# A Nanobody Against the Carrier Domain of ImqB

A phenylalanine projected from a helix of the target, the carrier domain of the nonribosomal peptide synthetase ImqB from *Aspergillus flavus*. The starting nanobody surrounded it with residues from both its framework and its complementarity-determining regions (CDRs). All structures and binding outcomes described here were computed, and none was measured.

Target sequence: AIATPKEEKLQKIWADALGVKSIQAEDNFFTIGGDSIAAMRLVGLARDQGLLLSVADIFQRPRLYEMAEKAAETG

Starting nanobody: EVQLVESGGGLVQAGGSLRLSCAASGSISSVVIRGWYRQAPGKQRVVVASIFSDGMIFYSNSVKGRFTISRDNAKNTVYLQMNSLKPEDTAVYYCWLLLKSDTEYWGQGTQVTVSS

Folding the sequences together gives this model.
């Protein structure tokens, strides 16, 4: 289950980037529909919401909970 | 079960080239991504390049313009052409495969050493 505010924020960003309704904390971005285009869109959407991620970060931490841990908040 | 076997590593002088290969054995279905990671001594394993099932490609900034990933689906093989090699490219290179089932496979690693 989604456990933190950052995970909740990132869940909504994933939903927007992927067009999916149900996202679990353990889901892997790439196996639930993410591709290279979705990854680039996610980086942009995250930045608009004050989260810093790179595409490399998504490859290295592709699960929602891991990605939330990696994402740095800006201001 | 899938096994990934890398080949093509070795010792090369700076400015040189190497071509890595990664053959997949066994039955592969529903591949999402294939790619290459590397791990330098004392550092974390990091992504180098990947190719998605639809043909879209990602390169890390450190290798963009110098490395080229490609695949031969008939041979179940991915390749990494490494040009203009630098000492900082020295690492164990691992090929990697992710299936739709969320199963991933890693090769044994092949050493690439770039001397100055």
């Amino acid at each position: 289950a989604i456990a933190t505010p950052k995970e909740e924020k990132l869940q909504k960003i994933w939903a927007d980037a992927l067009g999916v309704k149900s996202i679990q904390a353990e889901d892997n971005f790439f196996t639930i529909g993410g591709d290279s285009i979705a990854a680039m869109r996610l980086v942009g959407l995250a930045r608009d919401q004050g989260l810093l991620l790179s595409v490399a970060d998504i490859f290295q931490r592709p699960r929602l909970y891991e990605m939330a841990e990696k994402a740095a908040e800006t201001g | 079960e899938v096994q990934l076997v890398e080949s093509g590593g070795g010792l090369v002088q700076a400015g040189g080239s190497l071509r890595l290969s990664c053959a997949a054995s066994g039955s592969i279905s529903s591949v999402v991504i294939r790619g290459w990671y590397r791990q330098a001594p004392g550092k974390q394993r990091v992504v180098v390049a990947s190719i998605f099932s639809d043909g879209m490609i990602f390169y890390s900034n450190s290798v963009k313009g110098r490395f080229t990933i490609s695949r031969d689906n008939a041979k179940n093989t991915v390749y990494l052409q490494m040009n203009s090699l630098k000492p900082e490219d020295t690492a164990v290179y691992y090929c990697w495969l992710l299936l739709k089932s969320d199963t991933e496979y890693w090769g044994q690693g092949t050493q690439v050493t770039v001397s100055s």

With each chain numbered sequentially, rather than by an antibody scheme, that phenylalanine was Phe59. The target site also included nonpolar Phe30, Ile37, Val55 and Ala56, polar Asn28, Thr31, Ser36 and Gln60, and charged Asp35 and Arg63. Every substitution was made in the nanobody, and each variant was compared with the reference, the best design up to that point.

## D102E

Lengthening this CDR3 acid with D102E was predicted to weaken binding. Asp102 had hydrogen-bonded to the target's Asn28, rested against Thr31 and formed a salt bridge with Arg63. The variant could not be placed confidently. Since glutamate kept the charge, the reach of the carboxylate probably mattered.

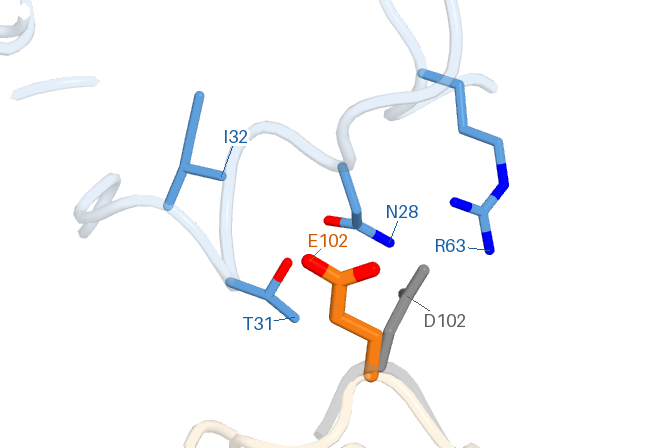
D102E is laid onto the earlier design's pose, with the old side chain gray, the new one orange, and target Asn28, Thr31, Ile32 and Arg63 blue. These views use one predicted model apiece and draw its polar contacts as dashes; only those that persist from model to model count as bonds in the text.

## I33K

The CDR1 substitution I33K gave a poorer predicted binder. Ile33 had touched the target's Phe30 and Phe59, whereas the lysine variant had no reliable pose. A long, charged side chain plausibly fitted badly beside these nonpolar rings.

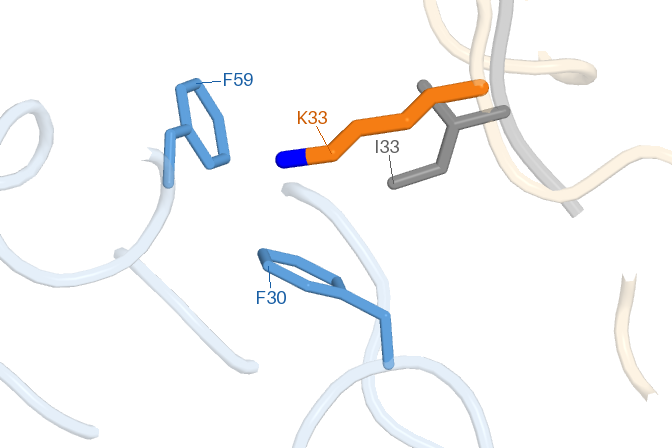
I33K is shown with target Phe30 and Phe59.

## F52L and L98Y

Together, F52L and L98Y were disfavored by the calculation. Phe52 in CDR2 had lain against the target's Phe30, Asp35, Ser36 and Phe59, and Leu98 in CDR3 against Thr31. The new complex was uncertain, and either the lost ring or the added bulk could have been responsible.

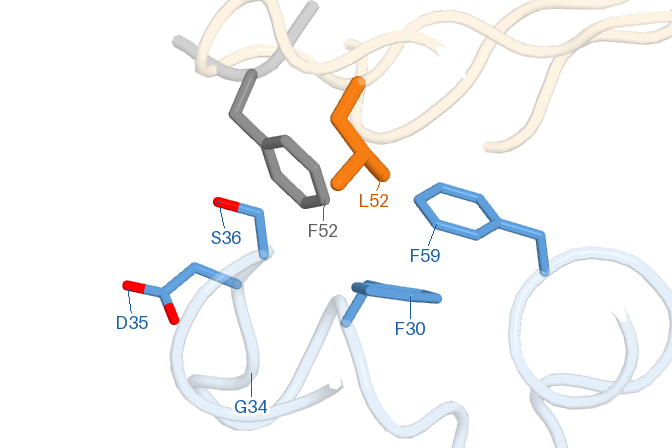
F52L appears among target Phe30, Gly34, Asp35, Ser36 and Phe59.

## D54R

Reversing a CDR2 charge with D54R was predicted to boost binding greatly, and this variant became the reference. Asp54 had sat near another acid, the target's Asp35. Arg54 made no persistent contact in this model, so the gain probably reflected relief of repulsion, perhaps with some longer-range attraction.

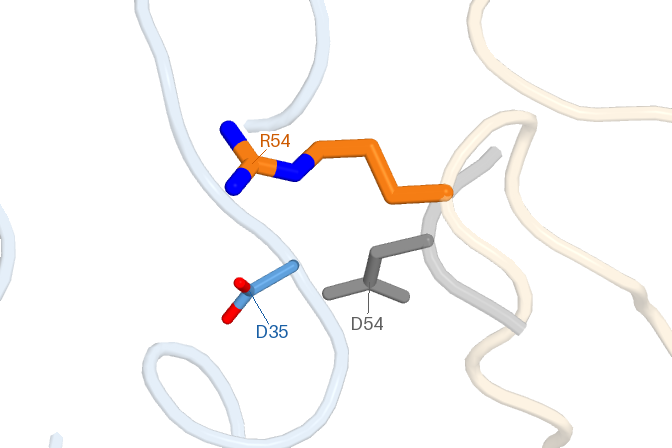
D54R is drawn beside target Asp35.

## F58L

The F58L variant was predicted to bind much worse. Phe58 in CDR2 had covered the target's Val55, Ala56 and Phe59, and with leucine no dependable arrangement emerged. Hydrophobicity alone seemed insufficient to replace the broad face of the ring.

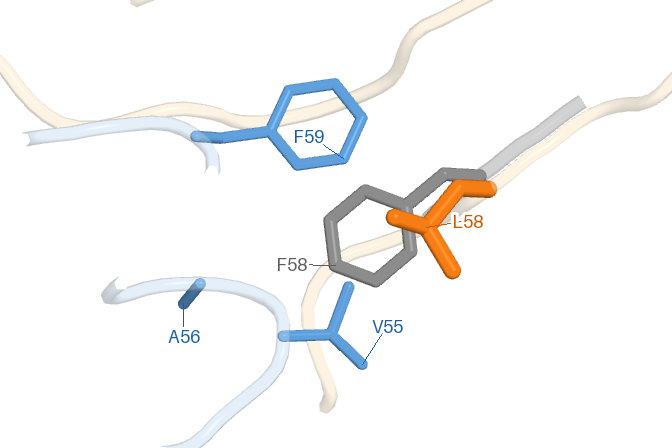
F58L is shown with target Val55, Ala56 and Phe59.

## M56S and I57F

The calculation favored the CDR2 pair M56S and I57F, and both were carried forward. Met56 had leaned on the target's Asp35 and Ile37, while Ser56 kept the Ile37 contact and hydrogen-bonded to Ser36. The nanobody's Ile57 had only grazed that serine, but Phe57 bonded to it through the backbone.

Elsewhere, nanobody Val32 left target Phe30, and target Gln60 lost its contact with nanobody Val46 and its hydrogen bond with Val47. The new bonds may have outweighed these losses, though neither substitution could be credited alone.

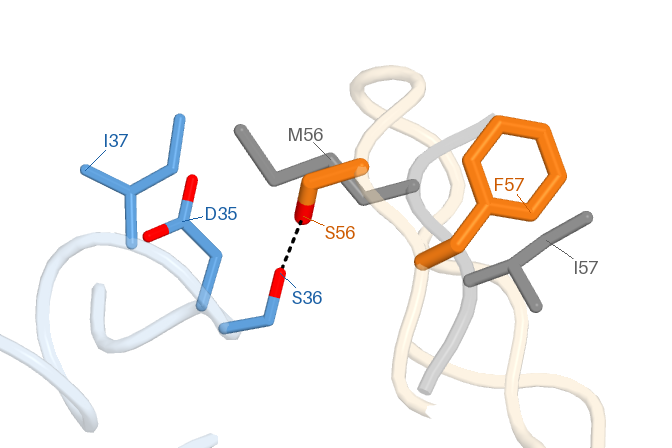
M56S and I57F appear with target Asp35, Ser36 and Ile37.

## F52Q

F52Q was predicted to diminish binding sharply. Gln52 hydrogen-bonded to the backbone and side chain of target Ser36 but gave up the ring's packing, notably against Phe30 and Phe59. Nanobody Trp96 also lost target Phe59, although the nanobody's Val32, Val46 and Val47 recovered their earlier interactions. Polar bonds apparently could not repay the loss of aromatic packing.

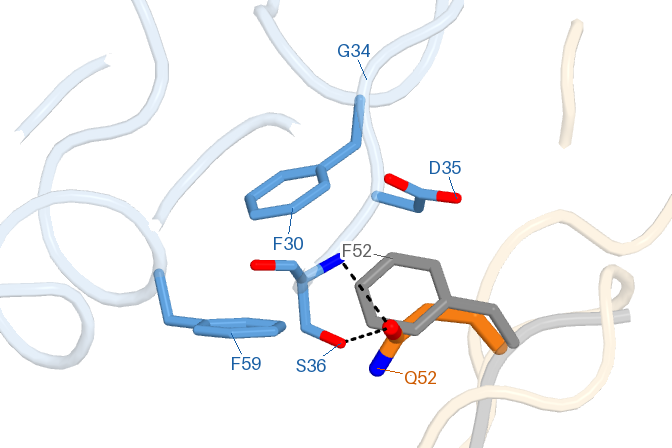
F52Q is drawn among target Phe30, Gly34, Asp35, Ser36 and Phe59.

## L98E

A much poorer predicted binder resulted from L98E. Leu98 had rested on the target's Thr31, and the variant yielded no trustworthy pose. Partly burying a carboxylate in place of a hydrocarbon would carry a desolvation cost, which may explain the result.

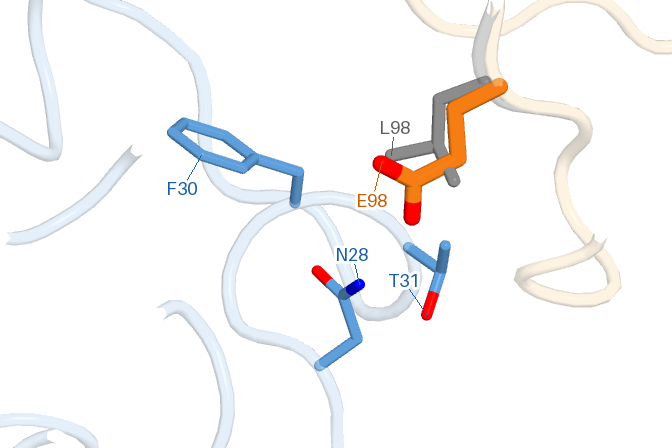
L98E is laid onto the earlier design's pose beside target Asn28, Phe30 and Thr31.

## F58V

F58V was strongly disfavored by the calculation. Val58 still reached the target's Val55 and Phe59 but exchanged Ala56 for Ser36. Nanobody Ser56 lost target Ile37, and nanobody Phe57 lost its bond to target Ser36, although Val32 in CDR1 regained target Phe30. The larger ring may therefore have helped to seat the neighboring stretch of CDR2.

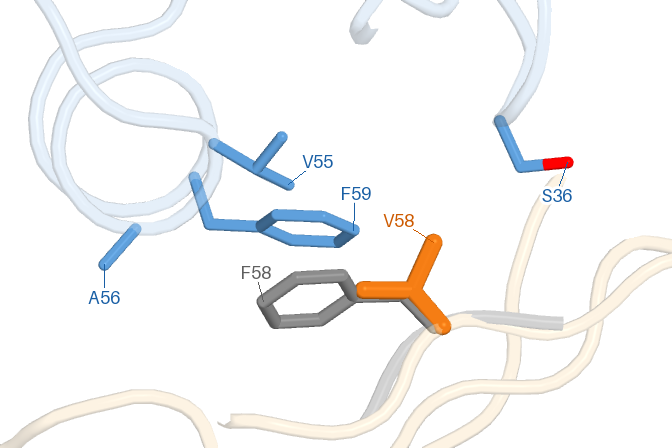
F58V is shown with target Ser36, Val55, Ala56 and Phe59.

## F52I and S56E

Combining F52I with S56E was predicted to weaken binding severely. Phe52 had engaged the target's Phe30 and Phe59, and Ser56 its Ser36 and Ile37, but the variant's placement was too uncertain to assign contacts. Loss of the ring, a new acid in the vicinity of target Asp35, or both could have contributed.

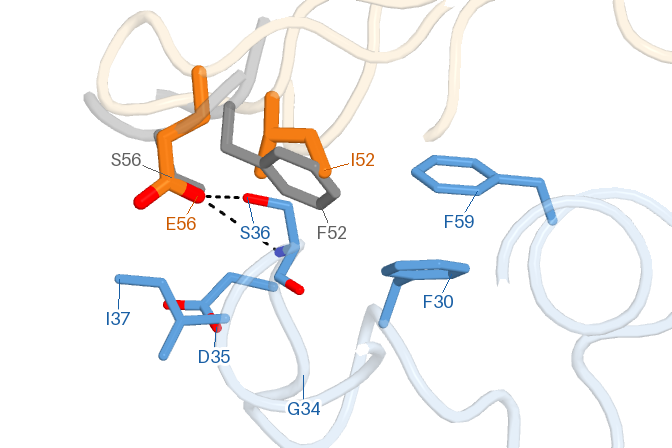
F52I and S56E appear with target Phe30, Gly34, Asp35, Ser36, Ile37 and Phe59.

## I33M

With I33M, the nanobody was predicted to bind worse. Ile33 touched only target Phe30 in the reference, whereas Met33 also reached Phe59. The nanobody's Val32, Val46 and Val47 regained their earlier interactions, but its Ser56 and Trp96 parted from target Ile37 and Phe59, respectively. The longer side chain may have gained contact at the expense of the fit elsewhere.

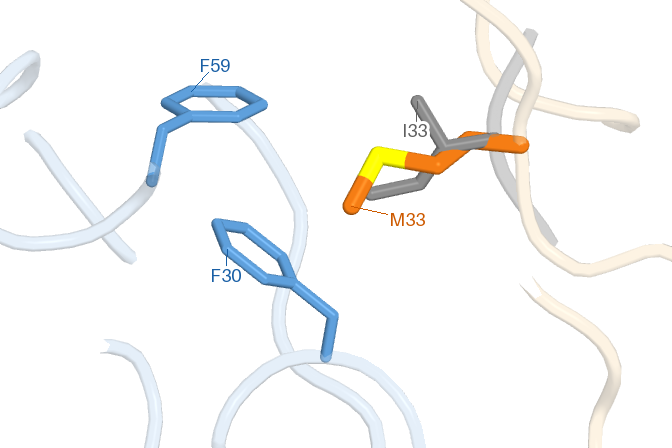
I33M is drawn beside target Phe30 and Phe59.

## I33V

Shortening the same side chain with I33V was predicted to strengthen binding, and the variant became the reference. Val33 had no lasting contact with the target, but its neighbor Val32 took over the packing against target Phe30, and nanobody Arg54 formed a salt bridge with target Asp35. A smaller residue perhaps allowed the surrounding surfaces to settle together.

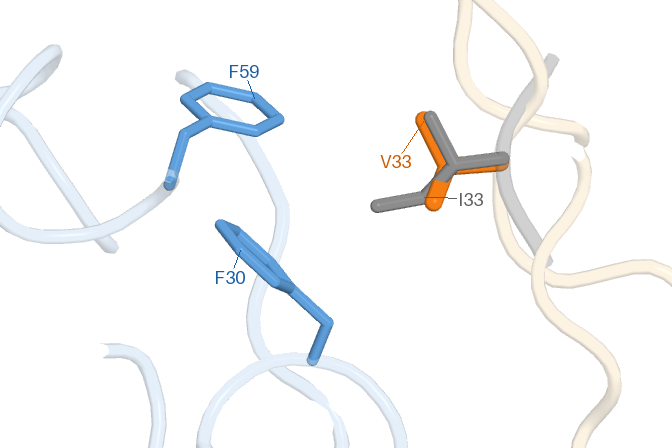
I33V is shown with target Phe30 and Phe59.

## S30D

S30D left predicted binding essentially unchanged and was not retained. Neither serine nor aspartate at this CDR1 position made a consistent contact with the target, which probably explained the tolerance.

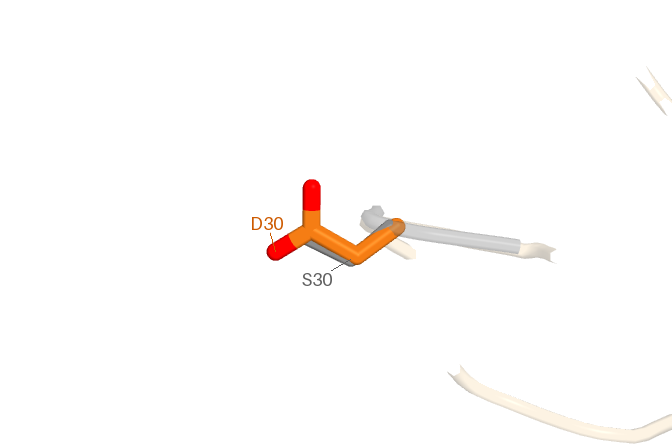
S30D is shown with no target residue near enough to draw.

## F58T and L99I

The variant carrying F58T and L99I was a far poorer predicted binder. Thr58 touched the target's Ser36 and Phe59 but no longer covered Val55 or Ala56. Nanobody Tyr37 lost its hydrogen bond to the backbone of target Phe59, and nanobody Val47 and Ser56 lost target Ala56 and Ile37, respectively. Position 99 in CDR3 only brushed target Thr31 before and after. The earlier substitutions at position 58 made F58T the likelier cause, although it was not tested alone.

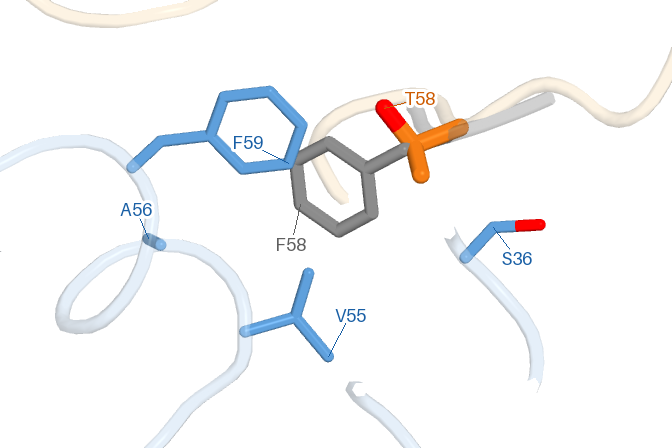
F58T appears with target Ser36, Val55, Ala56 and Phe59.

## L99I and D102A

Pairing L99I with D102A was predicted to diminish binding. Ala102 merely skimmed the target's Asn28, Thr31 and Arg63, without the hydrogen bond and salt bridge of aspartate, while nanobody Ile99 again remained marginal. The missing carboxylate offered the simplest explanation, but a contribution from L99I could not be excluded.

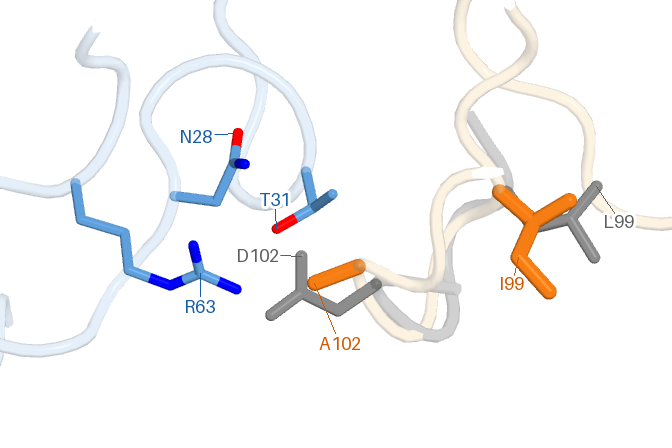
D102A and L99I are drawn with target Asn28, Thr31 and Arg63.

## F52P and S56H

The calculation heavily disfavored F52P with S56H. Pro52 lost the target's Phe30 and Phe59 and scarcely reached Asp35 and Ser36. Nanobody His56 made a backbone hydrogen bond to target Ser36 but lacked the contact with Ile37.

The nanobody's Val47, Phe57 and Trp96 also lost their respective interactions with target Ala56, Ser36 and Phe59. In return, its Val33 met target Phe30 and its Glu104 formed a salt bridge with target Arg63. These gains apparently fell short, and the effects of the two substitutions could not be separated.

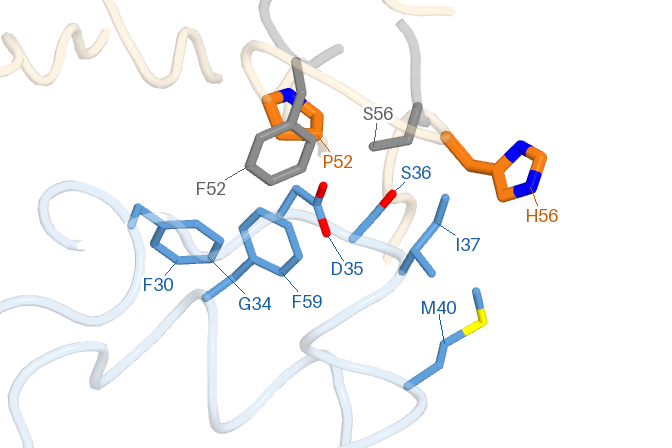
F52P and S56H appear among target Phe30, Gly34, Asp35, Ser36, Ile37, Met40 and Phe59.

## L99K

The L99K variant was predicted to bind about as well as the reference and was not adopted. Like leucine, lysine made only glancing contact with target Thr31, so its charge could presumably remain in solvent.

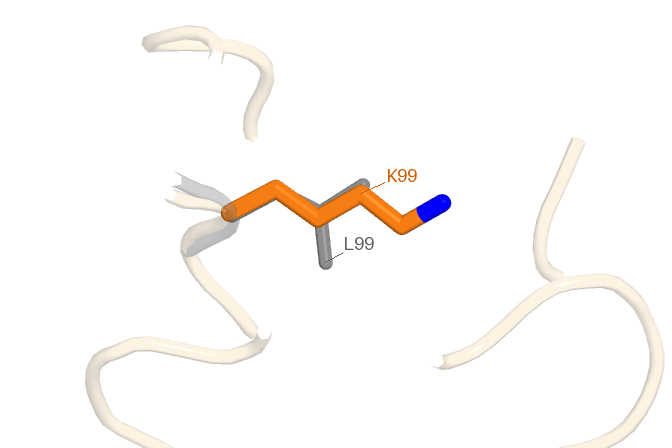
L99K is shown with no target residue close enough to include.

## The Resulting Design

The best design was the I33V variant, which also carried D54R, M56S and I57F. It was predicted to bind far better than the starting nanobody, and its interface was modelled with confidence.

Final sequence: EVQLVESGGGLVQAGGSLRLSCAASGSISSVVVRGWYRQAPGKQRVVVASIFSRGSFFYSNSVKGRFTISRDNAKNTVYLQMNSLKPEDTAVYYCWLLLKSDTEYWGQGTQVTVSS

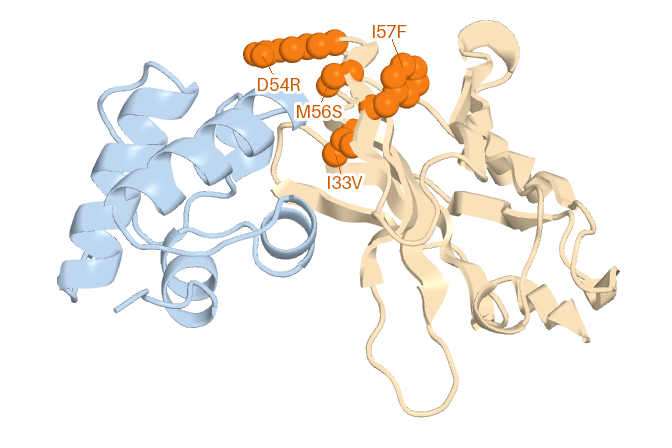
The whole final complex is shown with the target pale blue, the nanobody pale orange, and the side chains that differ from the start as orange spheres.

## What the Target Asked of a Binder

The predictions favored an aromatic enclosure for the target's Phe59. Nanobody Phe52 spanned that ring and target Phe30, while nanobody Phe58 extended the cover over target Val55 and Ala56. The nanobody's Tyr37, Val47, Ser50 and Trp96 completed the enclosure, although they were never varied.

Around this core, the calculation preferred complementary polar groups. Nanobody Arg54 paired with target Asp35 and hydrogen-bonded to the backbone of Gly33. Nanobody Ser56 and Phe57, favored as a pair, bonded to target Ser36. In CDR3, the short acid Asp102 suited the target's Asn28 and Arg63, and nonpolar Leu98 suited its Thr31. Small, nonpolar valine was the best residue tried at nanobody position 33, whereas peripheral positions 30 and 99 each tolerated a charge.

The changes to avoid in the nanobody, by these predictions, were removing the ring at 52 or 58, placing an acid at 54 or 98, lengthening the side chain at 33, and extending or removing the carboxylate side chain at 102.